# Side-chain preferences of a minibinder against methylglyoxal synthase

Methylglyoxal synthase is a bacterial enzyme that converts dihydroxyacetone phosphate to methylglyoxal. The site considered here spans two helical segments and their neighboring loops, and the binder is a helical miniprotein of 77 residues.

Target sequence: MSTSPAPRHIALVAHDSMKVDLLRWAEYNRGTLAEHVLYATGTTGTMLEYELGLPVHRFLSGPVGGDQQIGAKIAEGQISMLIFFWDPLEAQPHDPDVKALLRIGAVWNVPMACNVASADLMISSPLMSSGYEHQRPDLSPRTWDESSGSPTA

Starting design: MTKEEFRRKFERFLERVKAMSFDEMKANKRANYKEFYNFLKEIKANRWDERDFEKLAKSFERRWDEFDEEDERRASQ

Folding the sequences together gives this model.
């Protein structure tokens, strides 16, 4: 007998004052988040654990590579959803890290929300519980056997 | 509260946290979290430039991470 769909692997990231918005959003949505595997960077992860009472897998803090760790897991297919709140109206020392994370999420077609409105729509979607899987693009280089359109079989 | 009064209050909070022993930090972890969170909420509510408090916030986060690492190390003994 089949069981419910496998839990999603959701990265929850917020920089600076957007931590407040993320924590409020996560608390409101605790019931849905409890059904999934949660990831965050350093202090944000600890704050989420305290606020939600749920386990959160913590990467390094952002300044020492946490955003890069998340990006790697997106590229490897382990993280399948990204909630990333940042304030685009302020220049910040980690702006290149923000751009890099958003870019890799876009490259791999990971569902992403960068504000509360988008996150609300995503977390409320029937697709959260239906077994829906986003399509990952095939970005593999052409192999030796596939050159010139000459199939091997 | 003025931005300068707020900054002094945040600085005093951080000095208290930094002076805590491991046992004091463990006993006060929830309270320290709530107070830090309240400082972050106030910065946002007043629309102050977050860069003006970045060093204080990162200093708290560093101390917090140091405690978690030590707590985990002791738990694995």
């Amino acid at each position: 007998m089949s069981t419910s769909p496998a839990p999603r692997h959701i990265a929850l990231v917020a920089h600076d004052s957007m931590k407040v918005d993320l924590l409020r959003w996560a608390e409101y949505n605790r019931g849905t988040l409890a059904e999934h595997v949660l990831y965050a960077t350093g202090t944000t992860g600890t704050m989420l654990e305290y606020e939600l009472g749920l386990p959160v897998h913590r990467f390094l803090s952002g300044p020492v590579g946490g955003d890069q760790q998340i990006g790697a897991k997106i590229a490897e297919g382990q993280i399948s959803m990204l909630i990333f709140f940042w304030d685009p109206l302020e220049a910040q020392p980690h702006d290149p890290d923000v751009k890099a994370l958003l870019r890799i999420g876009a490259v791999w077609n990971v569902p992403m929300a960068c504000n509360v409105a988008s996150a609300d729509l995503m977390i409320s979607s029937p697709l959260m519980s239906s077994g829906y899987e986003h399509q990952r693009p095939d970005l593999s280089p052409r192999t030796w056997d596939e050159s010139s359109g000459s199939p091997t079989a | 509260m003025t931005k300068e009064e707020f900054r002094r209050k945040f600085e005093r909070f951080l000095e208290r946290v930094k002076a805590m022993s491991f046992d004091e930090m463990k006993a006060n972890k929830r309270a320290n979290y709530k107070e830090f969170y309240n400082f972050l909420k106030e910065i946002k509510a007043n629309r102050w430039d977050e860069r003006d408090f970045e060093k204080l916030a990162k200093s708290f986060e560093r101390r917090w991470d140091e405690f978690d690492e030590e707590d985990e190390r002791r738990a694995s003994q």

One helical segment of the target presents D16, S17, K19, V20, D21, L23 and R24, and the other T43, T46, M47, Y50 and E51. Its loops add S61, P63, V64, D87, L89 and E90. The structures are computed rather than measured, and every verdict on binding is a prediction drawn from the modeled interface. Each mutant is made from, and compared with, the best design so far, called the working design. Initially this is the starting design, which cannot be placed reliably on the target.

## Binder helix 2 and the start of helix 3

The mutant K29M+K41H ranks lower than the starting design. Both mutations remove a lysine from helix 2, reducing its positive charge. Neither design has a dependable pose, so contacts cannot explain the decline.

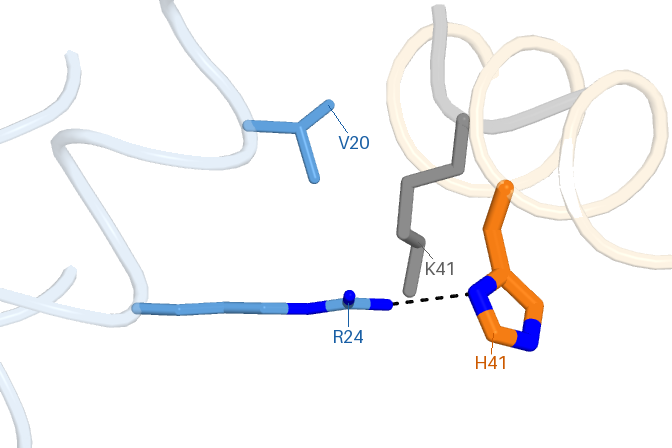
Binder mutation K41H, with the old side chain in gray, the new one in orange and target residues V20 and R24 in blue. These views use one predicted model apiece and draw its polar contacts as dashes; a bond that most other predictions lack is treated as absent in the text.

K29Q+L40E+D49E is also a poorer predicted binder. It neutralizes a lysine and replaces a leucine with an acid in helix 2, and lengthens an acidic side chain in the following loop. Placement remains uncertain, and the effects cannot be separated.

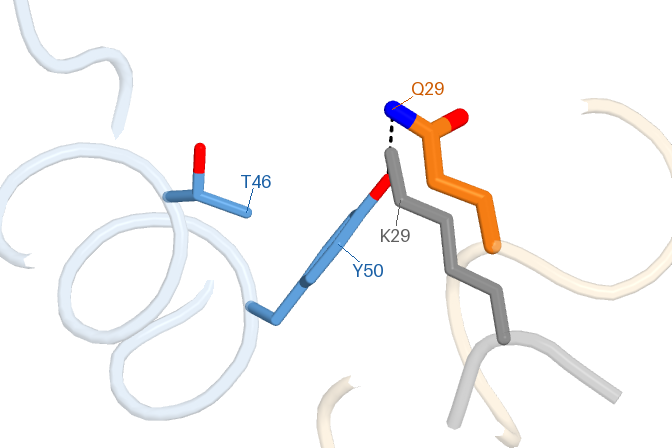
Binder mutation K29Q beside target T46 and Y50.

With K44G, the design again ranks lower. Glycine removes a charged side chain from helix 2 and generally destabilizes helices. Either effect could matter, but there is no trustworthy pose from which to judge.

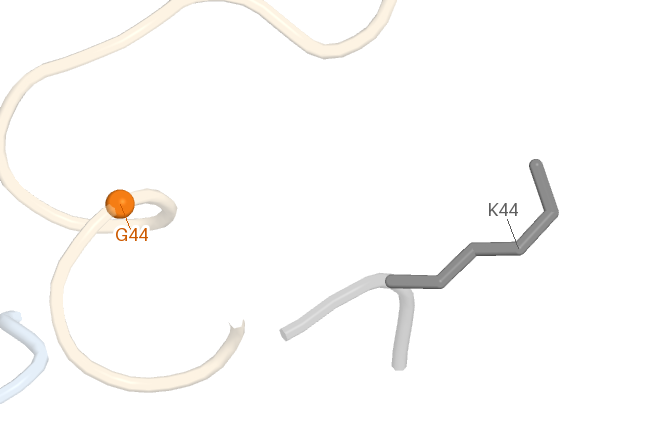
Binder mutation K44G, with the old binder laid onto the new pose and no target residue near enough to draw.

E50F ranks far higher and becomes the working design. The binder now adopts a defined pose, in which F50, early in helix 3, rests against target D16 and S17. A glutamate here would plausibly be repelled by D16, whereas phenylalanine offers a broad, uncharged surface. Because the mutation is made alone, the gain belongs to this position.

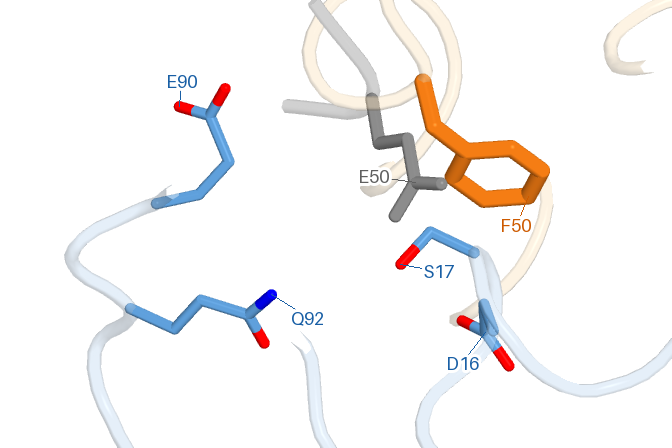
Binder mutation E50F with target D16, S17, E90 and Q92.

## Along the two binder helices

The combination K44Q+K58R+E61F ranks far lower. In the working design, binder K44 forms a salt bridge with target D21 and a hydrogen bond to the backbone of S17. On helix 3, binder K58 pairs with target D16, while binder E61 pairs with target K19 and touches T43, although it lies near the like charge of D16. The mutant has no reliable pose. Losing the charges at 44 and 61 is a likely cause, but no single mutation can be blamed.

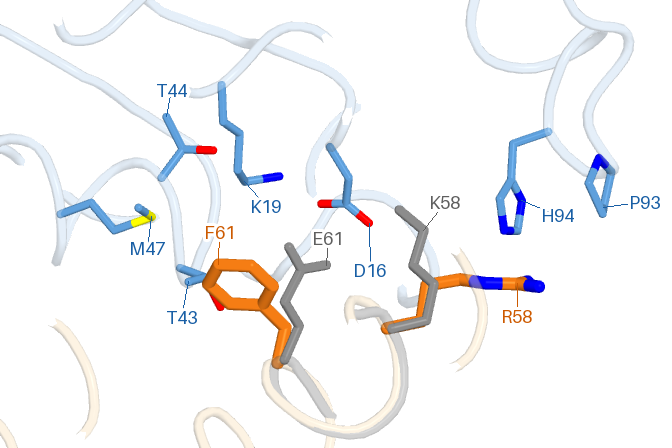
Binder mutations E61F and K58R, laid onto the earlier pose, near target residues including D16, K19 and T43.

R30K+F60L gives a far better predicted binder, and both mutations are kept. Binder position 30, in helix 2, lies against target Y50 as either arginine or lysine. In helix 3, F60 only grazes target T43, and L60 makes no persistent contact. Elsewhere, binder Y33 gains contact with target T43, while binder A57 and W64 lose theirs with target D16 and T46, respectively. These shifts do not explain so large a gain or show which mutation supplies it.

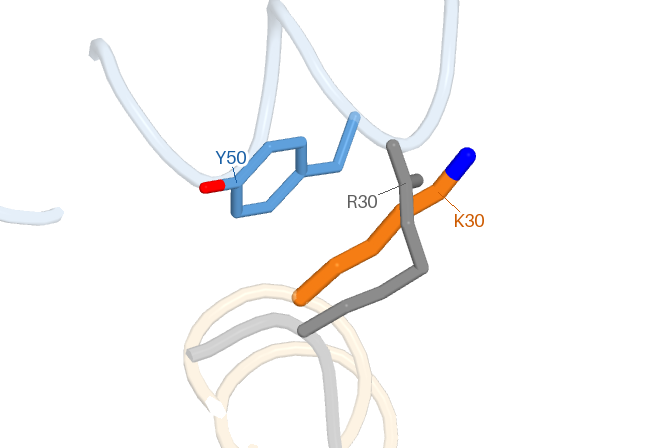
Binder mutation R30K next to target Y50.

## The surface around target Y50 and the loop at E90

Y33I leaves the ranking about the same and is not retained. The binder's tyrosine, in helix 2, covers target T43, T46, M47 and Y50, and isoleucine reaches all of these except T43. This patch of methyl groups, a thioether and an aromatic ring appears to accept either side chain, without requiring the tyrosine hydroxyl.

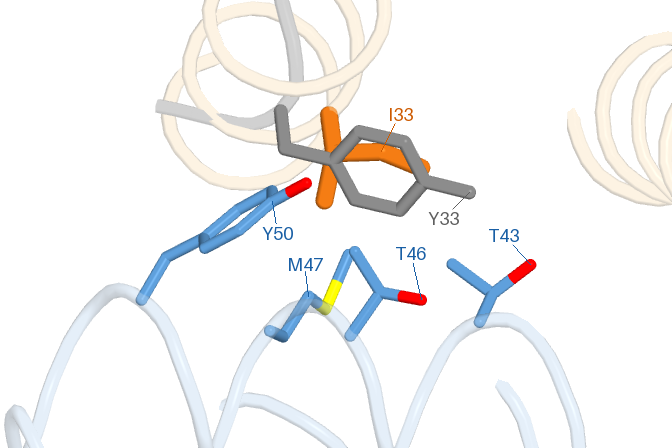
Binder mutation Y33I facing target T43, T46, M47 and Y50.

K30P likewise ranks about level with the working design, which keeps its lysine. Proline preserves the contact with target Y50, although binder K44 moves off target V20. The positive charge at position 30 therefore seems dispensable, and even a residue that usually disturbs helices is tolerated.

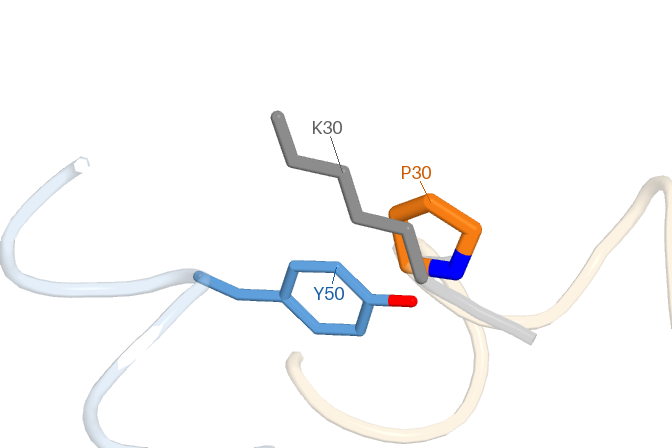
Binder mutation K30P beside target Y50.

The mutant Y33I+K34V+E54R ranks higher and is carried forward whole. Binder I33 sits against target T43, T46 and M47, and position 34 exchanges a salt bridge to target E51 for nonpolar contact with Y50. In helix 3, E54 lies near the like charge of target E90, whereas R54 rests against E90 and forms salt bridges with both it and D87. Binder A57 and E61 also gain contact with target D16, and E61 a hydrogen bond to target T43, while binder K30 leaves target Y50 and binder F36 leaves T43. Turning repulsion into attraction at the acidic loop is a plausible source of the gain, especially as Y33I alone is neutral, but E54R is not tested separately.

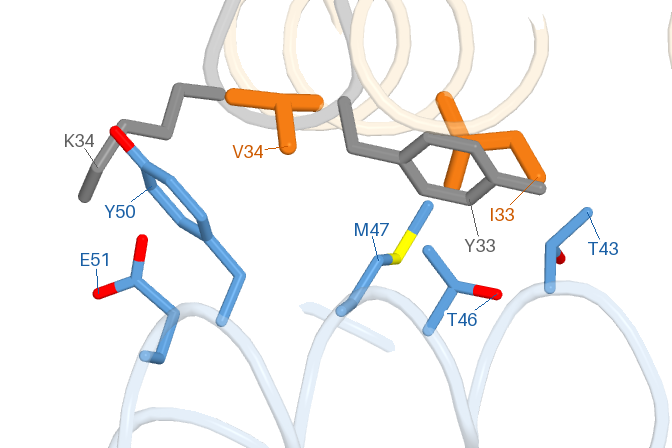
Binder mutations Y33I and K34V with target T43, T46, M47, Y50 and E51.

L40M+R54L+D65Y is a far poorer predicted binder. In the working design, L40 lies against target K19, R54 engages the acidic loop, and D65 hydrogen bonds to target S61 while touching V64. The mutant cannot be placed with confidence. Leucine cannot replace the arginine's salt bridges, which may account for part of the drop, though the other mutations also alter interface residues.

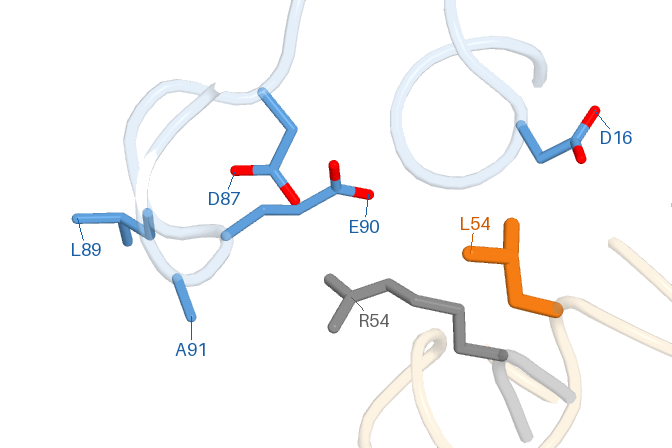
Binder mutation R54L among target D16, D87, L89, E90 and A91.

## Between the target helices and at their margins

With K30S+Y37D+R54H, the design ranks far lower. Before mutation, binder K30 touches target T46, and binder Y37, in helix 2, spans both target helices through V20, L23, M47 and E51. Afterward the pose is uncertain. Aspartate would put a negative charge on a largely nonpolar patch beside E51, and histidine, shorter than arginine and mostly neutral, would be a poor partner for target D87 and E90. Either could be responsible.

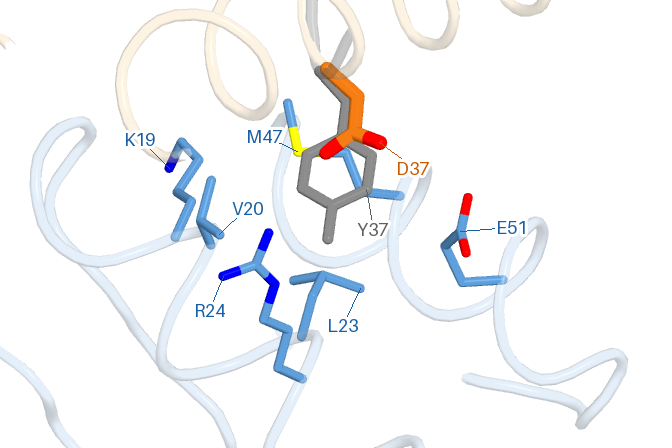
Binder mutation Y37D, laid onto the earlier pose, with target residues including V20, L23, M47 and E51.

K30M+L40Y also ranks far lower. Binder position 30 shifts from target T46 to Y50. Tyrosine at 40 keeps the leucine's contact with target K19, reaches M47 and hydrogen bonds to D16. Binder K58 gains a salt bridge to that aspartate, but binder A57 and E61 no longer rest on it, and R54 loses its bridge to target D87. The larger ring may displace helix 3, so that new contacts come at the expense of existing ones, although its effect is not isolated.

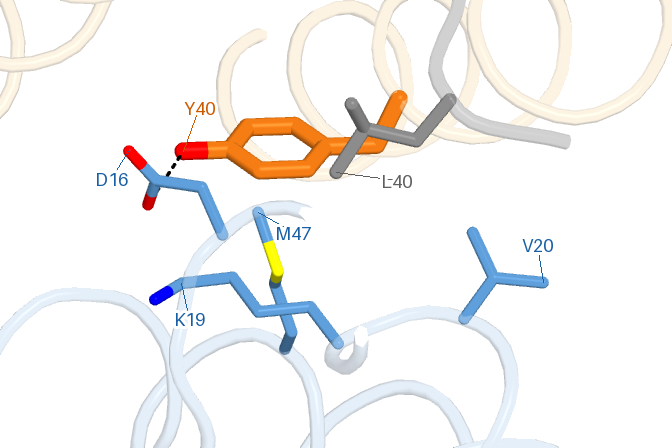
Binder mutation L40Y with target D16, K19, V20 and M47.

The single mutation Y37K yields a far poorer predicted binder. Lysine still touches target L23 and forms a salt bridge with E51, but gives up V20 and M47. Nearby, binder I33, V34 and K44 lose contact with target T43, Y50 and V20, respectively. The inference is that this patch needs broad nonpolar coverage, for which a complementary charge is no substitute.

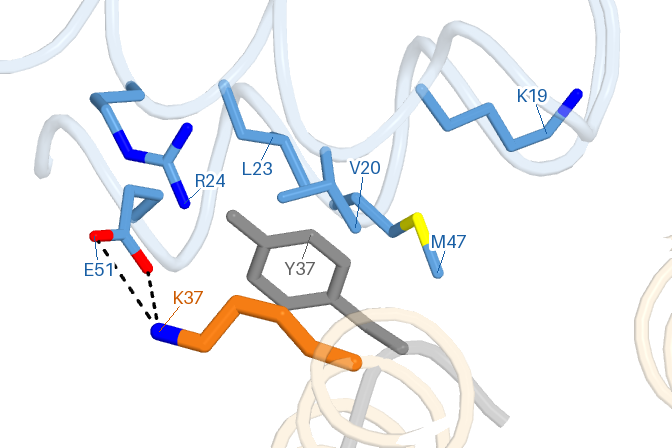
Binder mutation Y37K among target K19, V20, L23, R24, M47 and E51.

D68L makes little difference to the ranking and is set aside. The aspartate, in binder helix 3, has no lasting partner, whereas leucine reaches target G42 and R58. Several helix 2 contacts appear, but binder V34 leaves target Y50, binder R54 loses target D87, and binder D65 leaves target V64. The gains and losses may simply cancel.

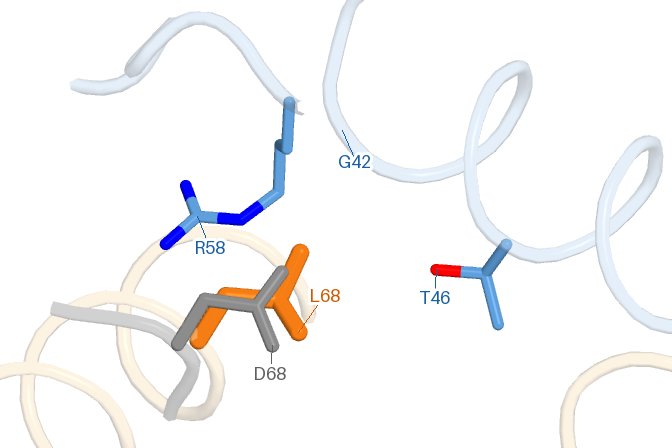
Binder mutation D68L near target G42, T46 and R58, with the old binder laid onto the new pose.

## Around target D16, K19 and the threonines

F50H ranks lower than the working design. Histidine meets target D16 and S17 just as phenylalanine does, while binder R54 loses its salt bridge to target D87. The local contacts do not explain the decline, but a smaller, more polar ring may cover this surface less well. That reading agrees with the advantage of phenylalanine over glutamate.

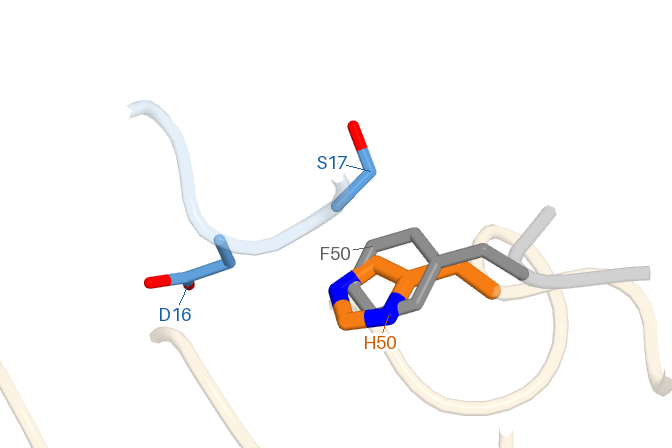
Binder mutation F50H against target D16 and S17.

For I33Y+F36V+L40Y, predicted binding is far poorer. The restored binder Y33 touches target Y50 in place of M47, V36 keeps target M47 but loses the phenylalanine's contact with D16, and Y40 extends from target K19 to M47. As in the other mutant containing L40Y, binder K58 pairs with target D16 and binder R54 parts from target D87. The repetition casts suspicion on tyrosine at 40, though shrinking F36 may also contribute.

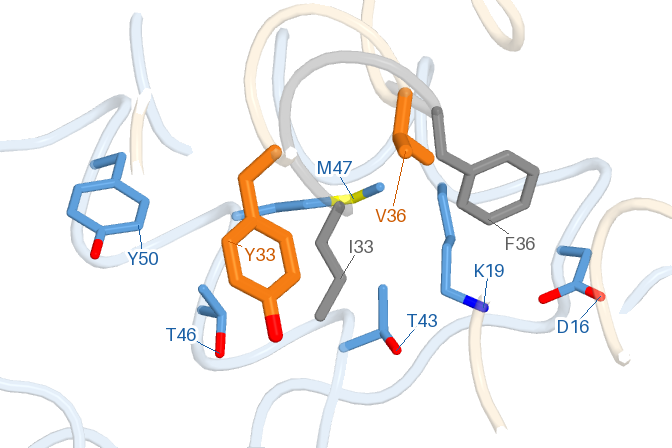
Binder mutations I33Y and F36V with target D16, K19, T43, T46, M47 and Y50.

K30I ranks about the same, so lysine stays. Both side chains lie against target T46, and the remaining contacts are unchanged. Together with the proline result, this suggests that the hydrocarbon part of binder K30 makes the contact and that its charge adds little.

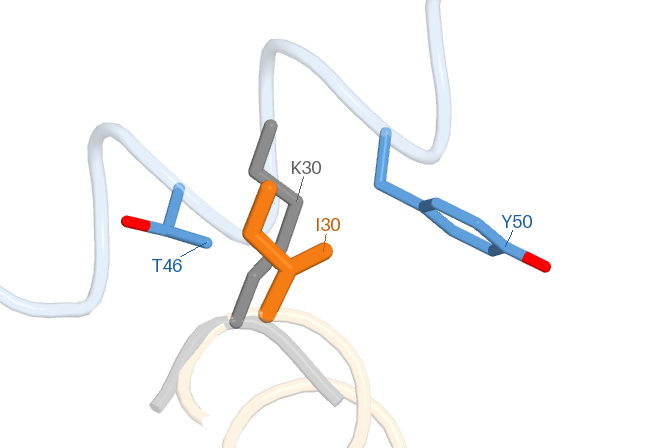
Binder mutation K30I beside target T46 and Y50.

E61L ranks far below the working design. The binder's glutamate forms a salt bridge with target K19 and a hydrogen bond with T43, and lies against both T43 and D16. Leucine retains only nonpolar contact with T43, while binder A57 and D65 lose touch with target D16 and V64, respectively. The polar interactions apparently outweigh any repulsion between the glutamate and D16.

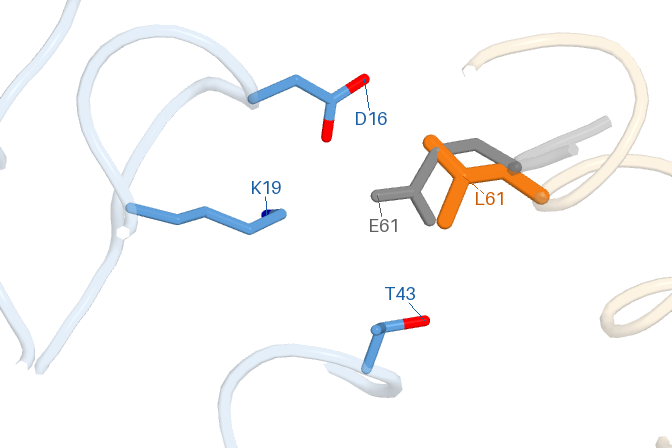
Binder mutation E61L with target D16, K19 and T43.

K41N+R54D+E61A is a far poorer predicted binder and has no dependable pose. Binder K41 only brushes target V20 and E51, so the other mutations are the likelier causes. Aspartate at 54 would face the negative charges of target D87 and E90, and alanine at 61 cannot form the polar interactions with target K19 and T43.

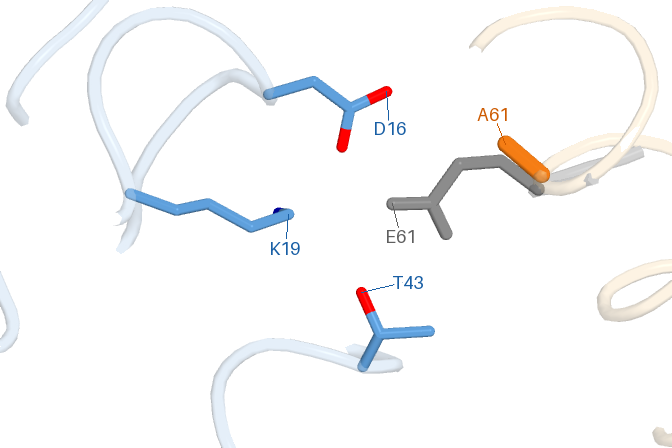
Binder mutation E61A, laid onto the earlier pose, near target D16, K19 and T43.

## The interface as a whole

The best design of the series carries R30K+Y33I+K34V+E50F+E54R+F60L. It ranks far higher than the starting design, and its interface is predicted with confidence.

Final design: MTKEEFRRKFERFLERVKAMSFDEMKANKKANIVEFYNFLKEIKANRWDFRDFRKLAKSLERRWDEFDEEDERRASQ

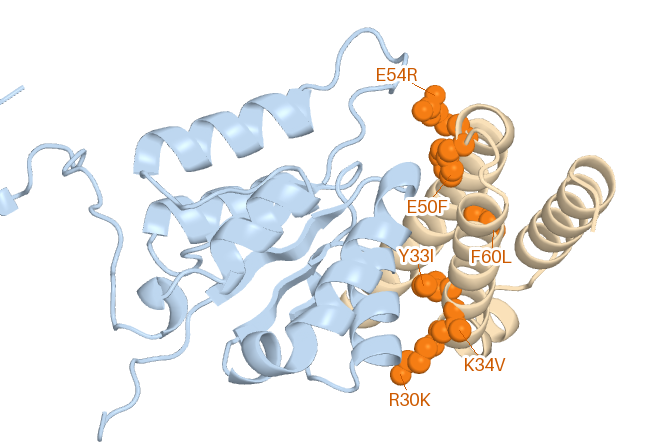
The final complex, with the target in pale blue, the binder in pale orange and side chains that differ from the start as orange spheres.

The predictions favor a binder that covers the target's helices with nonpolar side chains and matches the surrounding charges. Single mutations give the firmest preferences: phenylalanine at binder position 50 against target D16 and S17, tyrosine at 37 across target V20, L23 and M47, and glutamate at 61 to engage target K19 and T43. Combined mutations support, less directly, arginine at 54 facing target D87 and E90.

Around these, the favored binder has F36 and L40 against target M47 and K19, V34 against target Y50, and W64 against target T43. Binder K44 and K58 pair with target D21 and E90, and binder D65 hydrogen bonds to target S61, although the individual worth of these contacts is unresolved. There is more freedom at binder position 30 (lysine, proline or isoleucine), 33 (tyrosine or isoleucine) and 68 (aspartate or leucine).

The predictions disfavor a charged residue at binder position 37, an acidic or polar one at 50, and loss of the carboxylate at 61. With less certainty, they also argue against removing the positive charge at 44 or 54 and against placing a bulky ring at 40.